Client: The target is an AbrB/MazE/SpoVT family DNA-binding domain-containing protein from Chloroflexota, or possibly one domain of it: MERAHQTISGDGLQIPLPLMQRYGLQPGAQVVLELGVEGIRVLPALAHRAKIESRALRHLLRHLGDAVTIEARQREDAWRVTVFASDSLRPIGELIYDLAGDFLEKPSTPLETMRRRAVEVMGDQ

The starting binder is this nanobody: QVKLEESGGGLVQAGGSLRLSCAASERAFRRATFAWFRQAPGAEREFVAVIMWADLEIYYADSVKGRFTISRDNAKVTVYLQMNNLKREDTAVYFCAVIDTGPSGRRIQFRIYWGQGTQVTVSS

In silico complex, binder last:
Amino acid sequence: MERAHQTISGDGLQIPLPLMQRYGLQPGAQVVLELGVEGIRVLPALAHRAKIESRALRHLLRHLGDAVTIEARQREDAWRVTVFASDSLRPIGELIYDLAGDFLEKPSTPLETMRRRAVEVMGDQ
Amino acid sequence: QVKLEESGGGLVQAGGSLRLSCAASERAFRRATFAWFRQAPGAEREFVAVIMWADLEIYYADSVKGRFTISRDNAKVTVYLQMNNLKREDTAVYFCAVIDTGPSGRRIQFRIYWGQGTQVTVSS
Repeated sequence: MERAHQTISGDGLQIPLPLMQRYGLQPGAQVVLELGVEGIRVLPALAHRAKIESRALRHLLRHLGDAVTIEARQREDAWRVTVFASDSLRPIGELIYDLAGDFLEKPSTPLETMRRRAVEVMGDQ
Repeated sequence: QVKLEESGGGLVQAGGSLRLSCAASERAFRRATFAWFRQAPGAEREFVAVIMWADLEIYYADSVKGRFTISRDNAKVTVYLQMNNLKREDTAVYFCAVIDTGPSGRRIQFRIYWGQGTQVTVSS
């Protein structure tokens, strides 16, 4: 456990930027303050499932037709959104988001690939 | 059954403004997500804006950010698209869409219902 000493001023609690950056907090980042009887915890603002689902819907609506099914699961270091064409049980791709909810293009399935697979799934039915 | 009635399209000069309206006929959809799409001649339909029911989160295509504003009146199940500083590339048929969501355990099914479209033409 690491300890640091800080003084509260008229501007409140000031945490040196180098210390914040060691814990993944950058200028402009939002945080959650958990206020408890034992103290205050400062945590990164993490995306909720609903935010991930909304971002996935936005991404998919640009290129998909009348229906799509998704399943968002949080992994240790990322959100994985599995995409299914309509009510098919076969996945057509994945959209990957980091824990803050930002899209990760490289590990994600390109939209054109998912569109092609969706046509193949519907054609096989 | 979902029925969407779009209005507010027309001819406008570049730099002008239009307000599109989309009324849904089913009260059950007042808690639905609404979106606007557009399709220019010879192009694929493209996303313009969405307003999410659950958190009222709003997203815009990059091409319209700062110029277009989506809003909704949940009691009337009506969504609006205010379009300002219109450009020639905004010329398209604009479609209202209602996205009905049906959670099933860990899965979310999105079913999209489309309006008939309303023509927006931006002249030079």

Numbering runs sequentially along each chain, without an antibody scheme. Where does the binder sit?

Consultant: Its framework, CDR2 and CDR3 meet a target helix bearing Leu57, Arg58 and Leu61, and CDR3 also runs along the strand from Val68 to Glu71. All structures and binding changes here come from computation, not measurement. Each step mutates the incumbent, the best binder so far.

Client: With leucine in place of Ile112 in CDR3, does the binder hold the target more tightly?

Consultant: No, just as tightly, by prediction, so the incumbent stays. The side chain trades target Leu61 and Asp66 for Leu64, keeping its backbone hydrogen bond to Asp66. Binder Arg111 gains target Ala67 while binder Trp114 loses its bond to Asp66, apparently an even exchange.

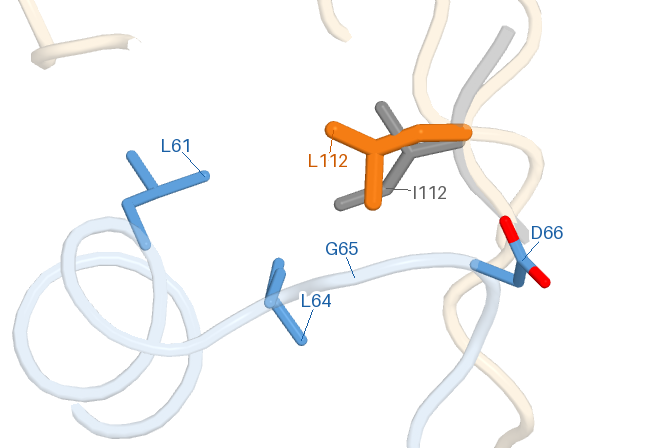
Leucine in place of Ile112 near target Leu61, Leu64 and Asp66, with the old side chain gray, the new one orange and target residues blue. In every panel, a dashed line is a polar contact in that particular model; only those that persist from model to model count as bonds in the text.

Client: Assuming a variant with tyrosine in place of Phe110 in CDR3 were built, would it beat the incumbent?

Consultant: Probably not; they are predicted to be even, so phenylalanine stays. Both rings lie against target Leu57, Val68 and Ile70. The hydroxyl adds a hydrogen bond to the target's Glu53 backbone, perhaps only repaying the cost of leaving water.

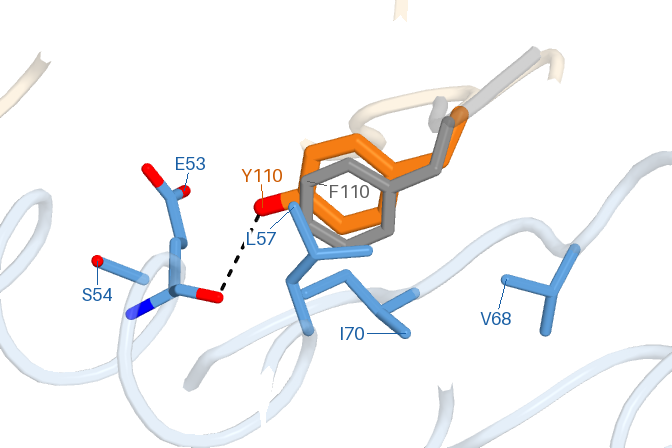
Tyrosine in place of Phe110, the old binder overlaid on the new pose, with target Glu53, Leu57, Val68 and Ile70.

Client: Tell me plainly whether arginine in place of Pro103 helps or harms binding.

Consultant: It helps, the predictions say, and this becomes the incumbent. The CDR3 proline has no steady target contact, whereas the long, positive arginine forms a salt bridge with target Glu53, the likely source of the gain.

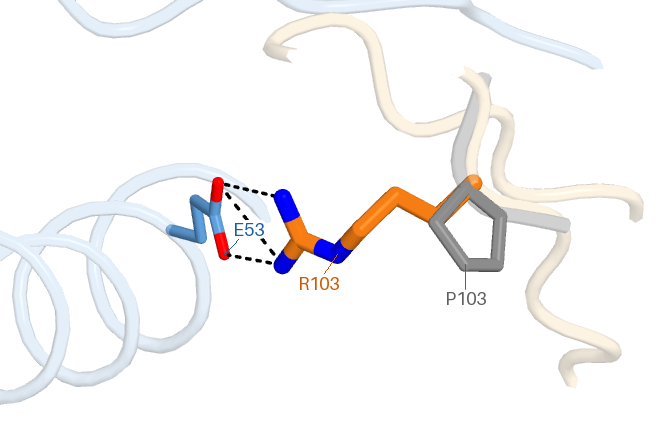
Arginine in place of Pro103, with target Glu53.

Client: Suppose proline were introduced in place of Ile112. What would happen?

Consultant: Binding is predicted to improve, so this is carried forward too. In the incumbent, isoleucine touches target Leu64 and makes a backbone hydrogen bond with Asp66. Proline loses that bond but rests against both residues, and binder Gln109 gains target Ala67. Its ring may stiffen CDR3 in a suitable shape, which leucine would not do.

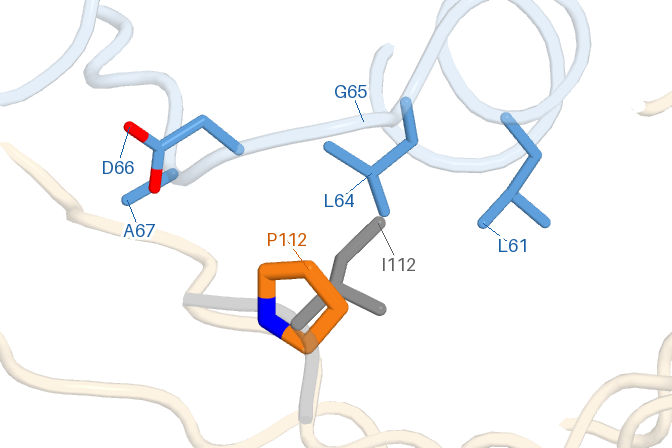
Proline in place of Ile112, with target Leu64, Asp66 and Ala67.

Client: If the incumbent acquires arginine in place of Gln109, which direction does binding move?

Consultant: Probably nowhere; the prediction is flat and glutamine stays. This CDR3 position gives up target Ala67 for a hydrogen bond to Ser86 and a salt bridge with Asp87. Water may compete for those polar partners, leaving little net gain.

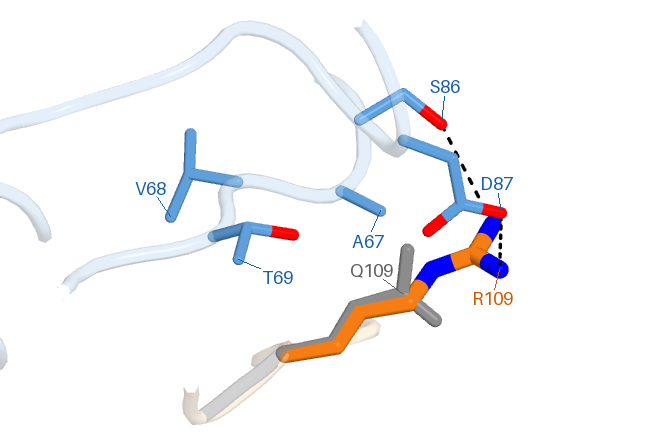
Arginine in place of Gln109, with target Ala67, Ser86 and Asp87.

Client: Is binding worse or better with glutamine in place of Asp55 in CDR2?

Consultant: Neither, as modelled, and the incumbent stands. Neither side chain holds a steady target contact here. Binder Trp114 gains a hydrogen bond to the target's Gly65 backbone, to no evident benefit.

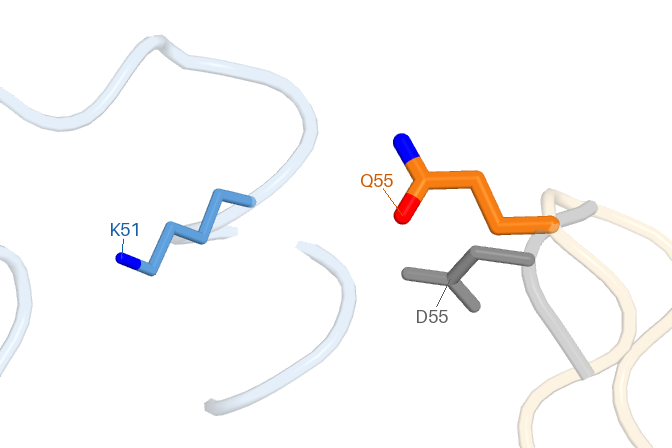
Glutamine in place of Asp55, with target Lys51.

Client: Does valine in place of Ile108 in CDR3 make binding tighter?

Consultant: No, it is computed to be just as tight, so isoleucine stays. Both touch target Glu53 and pair backbone to backbone with Ile70. The extra carbon of isoleucine seems dispensable.

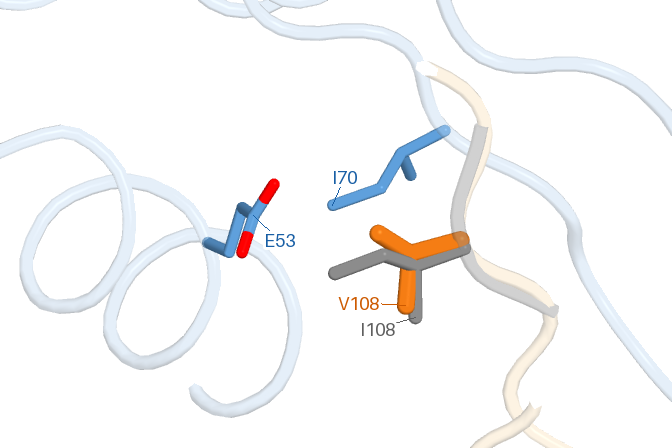
Valine in place of Ile108, with target Glu53 and Ile70.

Client: Take phenylalanine in place of Met52, arginine in place of Tyr59, asparagine in place of Arg107 and tyrosine in place of Phe110. Would that variant beat the incumbent?

Consultant: Probably not; it is predicted to fall far short and is dropped. In CDR2, Phe52 shifts from target Ser54 toward Arg58, and Arg59 puts positive charge beside target Arg58 and Arg62, where tyrosine lay against Arg58. In CDR3, Asn107 keeps target Thr69 but loses Phe84 and the Glu71 salt bridge. Binder Phe47 and Val50 also leave target Leu61. Tyr110 is neutral alone, so repulsion and the lost bridge are plausible causes, though neither is isolated.

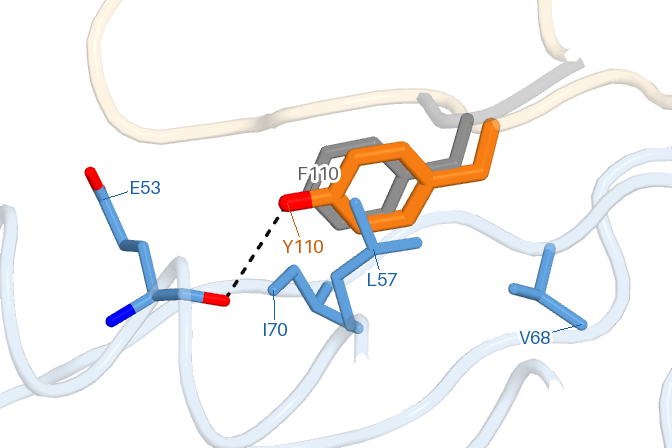
Tyrosine in place of Phe110, with target Glu53, Leu57, Val68 and Ile70.

Client: Do asparagine in place of Phe34, leucine in place of Ala54, valine in place of Ile108 and arginine in place of Gln109 together help or harm?

Consultant: They help, by prediction, and all four enter the incumbent. In CDR2, Leu54 reaches target Ala50 and Ser54, where alanine had no steady contact. Binder Trp53 gains target Glu53 and Ser54, and binder Thr33 gains Leu57, though binder Ile99 loses Leu61. Val108 keeps its contacts and Arg109 bridges to target Asp87, but each is neutral alone. Broader helix coverage may explain the gain, yet Leu54 cannot take sole credit: Asn34 in CDR1, without steady target contact before or after, could act indirectly.

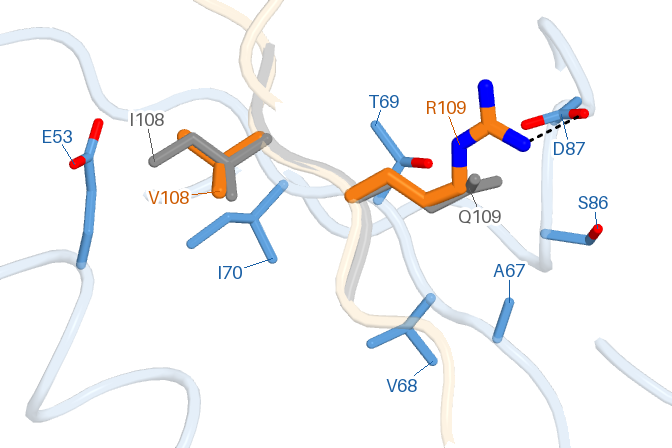
Valine in place of Ile108 and arginine in place of Gln109, with target Glu53, Ile70 and Asp87.

Client: Suppose asparagine went in place of Phe110. What would happen to binding?

Consultant: It is expected to weaken sharply, so phenylalanine stays. Asparagine keeps target Leu57 and the backbone bond to Val68, but loses side-chain contact with Val68 and Ile70, and contacts along the helix rearrange. Since tyrosine is tolerated, this hydrophobic patch seems to need a large ring.

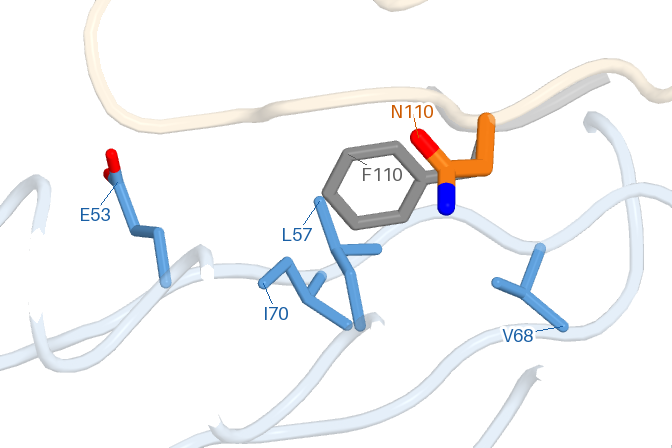
Asparagine in place of Phe110, with target Leu57, Val68 and Ile70.

Client: With glycine in place of Arg106 in CDR3, which way would binding move?

Consultant: It stays level in the prediction, and the incumbent remains. Arginine leans on target Glu71 but sits near the positive Arg73, while glycine only grazes that area. Lost contact and relieved repulsion may cancel. Binder Tyr59 also gains a hydrogen bond to target Arg58.

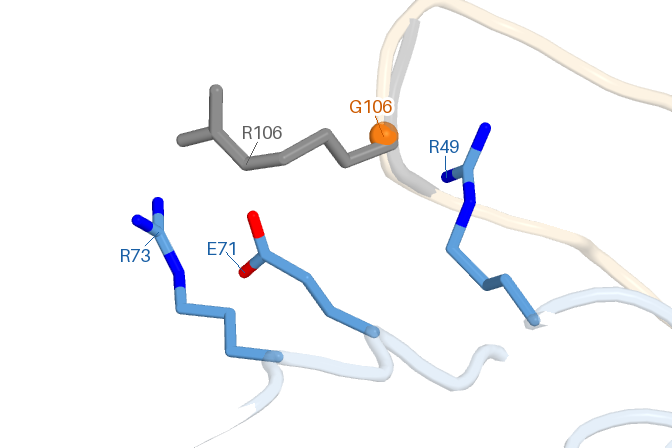
Glycine in place of Arg106, with target Arg49, Glu71 and Arg73.

Client: Is binding worse or better with leucine in place of Asp55, tryptophan in place of Tyr59, lysine in place of Arg109 and tyrosine in place of Phe110?

Consultant: Worse, as computed, so none is kept. In this incumbent Asp55 forms a salt bridge with target Lys51, which leucine forfeits while merely brushing Ser54. Trp59, Lys109 and Tyr110 preserve their predecessors' contacts. Elsewhere, binder Glu44 loses its bridge to target Arg115, and binder Thr33 and Trp53 lose helix contacts. These losses may explain the drop, but no single mutation can be blamed.

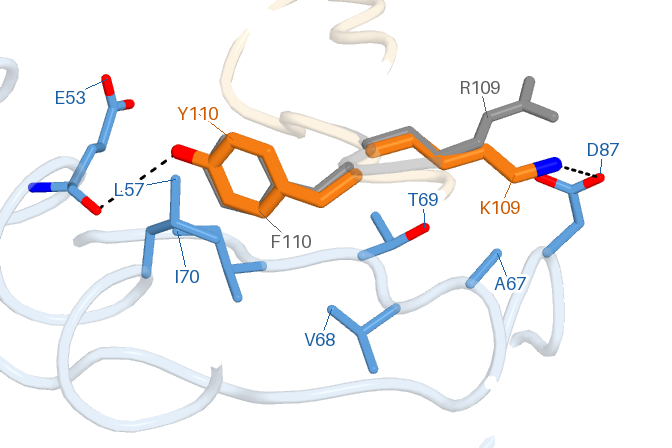
Tyrosine in place of Phe110 and lysine in place of Arg109, with target Leu57, Val68, Ile70 and Asp87.

Client: Is binding tighter with valine in place of Tyr59, lysine in place of Arg103, leucine in place of Arg106 and serine in place of Phe110?

Consultant: No, it is predicted to be far weaker, and the incumbent stands. Val59 still meets target Arg58, Lys103 keeps the bridge to Glu53, and Leu106 moves from Glu71 to Arg49. Ser110 loses side-chain contact with target Val68 and Ile70, just as asparagine does. That makes it the chief suspect, though the others may contribute.

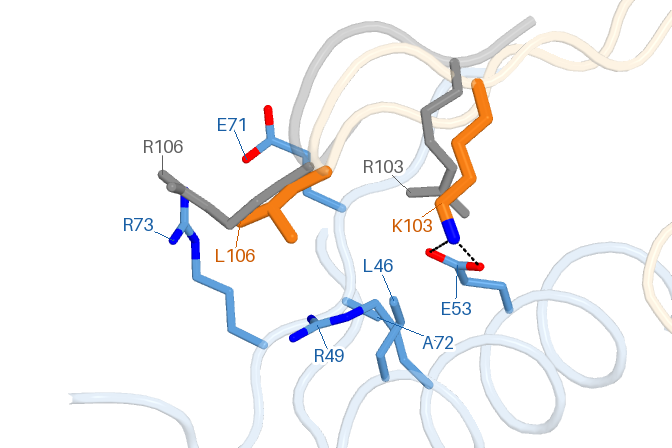
Leucine in place of Arg106 and lysine in place of Arg103, with target Arg49, Glu53 and Glu71.

Client: Would a variant with tryptophan in place of Val50 in CDR2 beat the incumbent?

Consultant: Probably not; it falls far short in the prediction, so valine stays. Valine touches target Leu61, while tryptophan spreads over Ser54, Leu57, Arg58 and Leu61. But binder Thr33, Phe47 and Trp53 each lose a helix contact, suggesting that the bulky ring crowds its neighbours off the target.

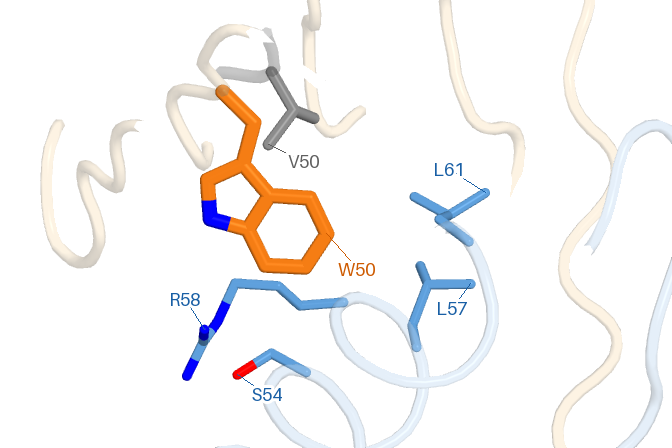
Tryptophan in place of Val50, with target Ser54, Leu57, Arg58 and Leu61.

Client: Plainly, does serine in place of Arg106 help or harm?

Consultant: Neither, really, by prediction, so arginine stays. Serine keeps contact with target Glu71, adds a hydrogen bond to it and removes the charge near Arg73. With glycine also even, the position looks permissive.

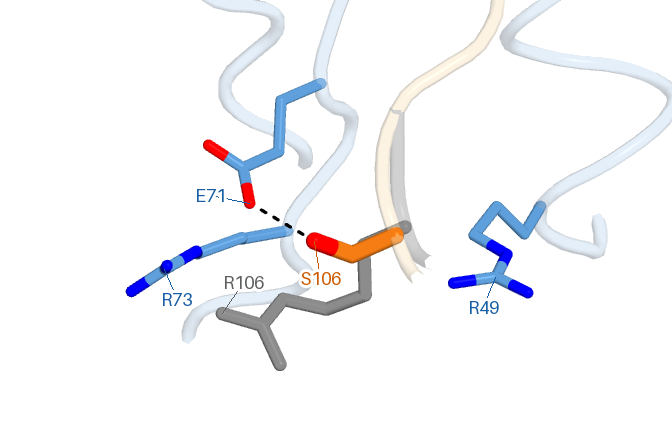
Serine in place of Arg106, with target Arg49, Glu71 and Arg73.

Client: Which design comes out best overall?

Consultant: The one carrying Asn34, Leu54, Arg103, Val108, Arg109 and Pro112. It is predicted to bind far better than the start, through a confidently modelled interface: QVKLEESGGGLVQAGGSLRLSCAASERAFRRATNAWFRQAPGAEREFVAVIMWLDLEIYYADSVKGRFTISRDNAKVTVYLQMNNLKREDTAVYFCAVIDTGRSGRRVRFRPYWGQGTQVTVSS

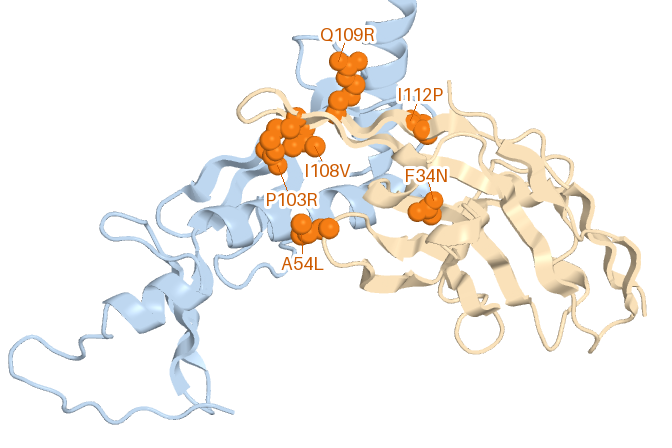
The final complex, target pale blue and binder pale orange, with side chains that differ from the start as orange spheres.

Client: So what does this target want from a binder?

Consultant: The predictions favor an aromatic ring at binder position 110 against target Leu57, Val68 and Ile70, with CDR3 backbone pairing along that strand. They favor arginine at 103 for target Glu53, proline at 112 beside Leu64, and compact valine at 50 beside Leu61. Less certainly, since the evidence comes from combined mutations, they favor binder Leu54 on the helix, Arg107 facing target Glu71 and Asp55 facing Lys51. Binder positions 106, 108 and 109 allow some variation. They argue against small polar residues at 110, bulk at 50 and, probably, positive charge at 59 beside target Arg58 and Arg62.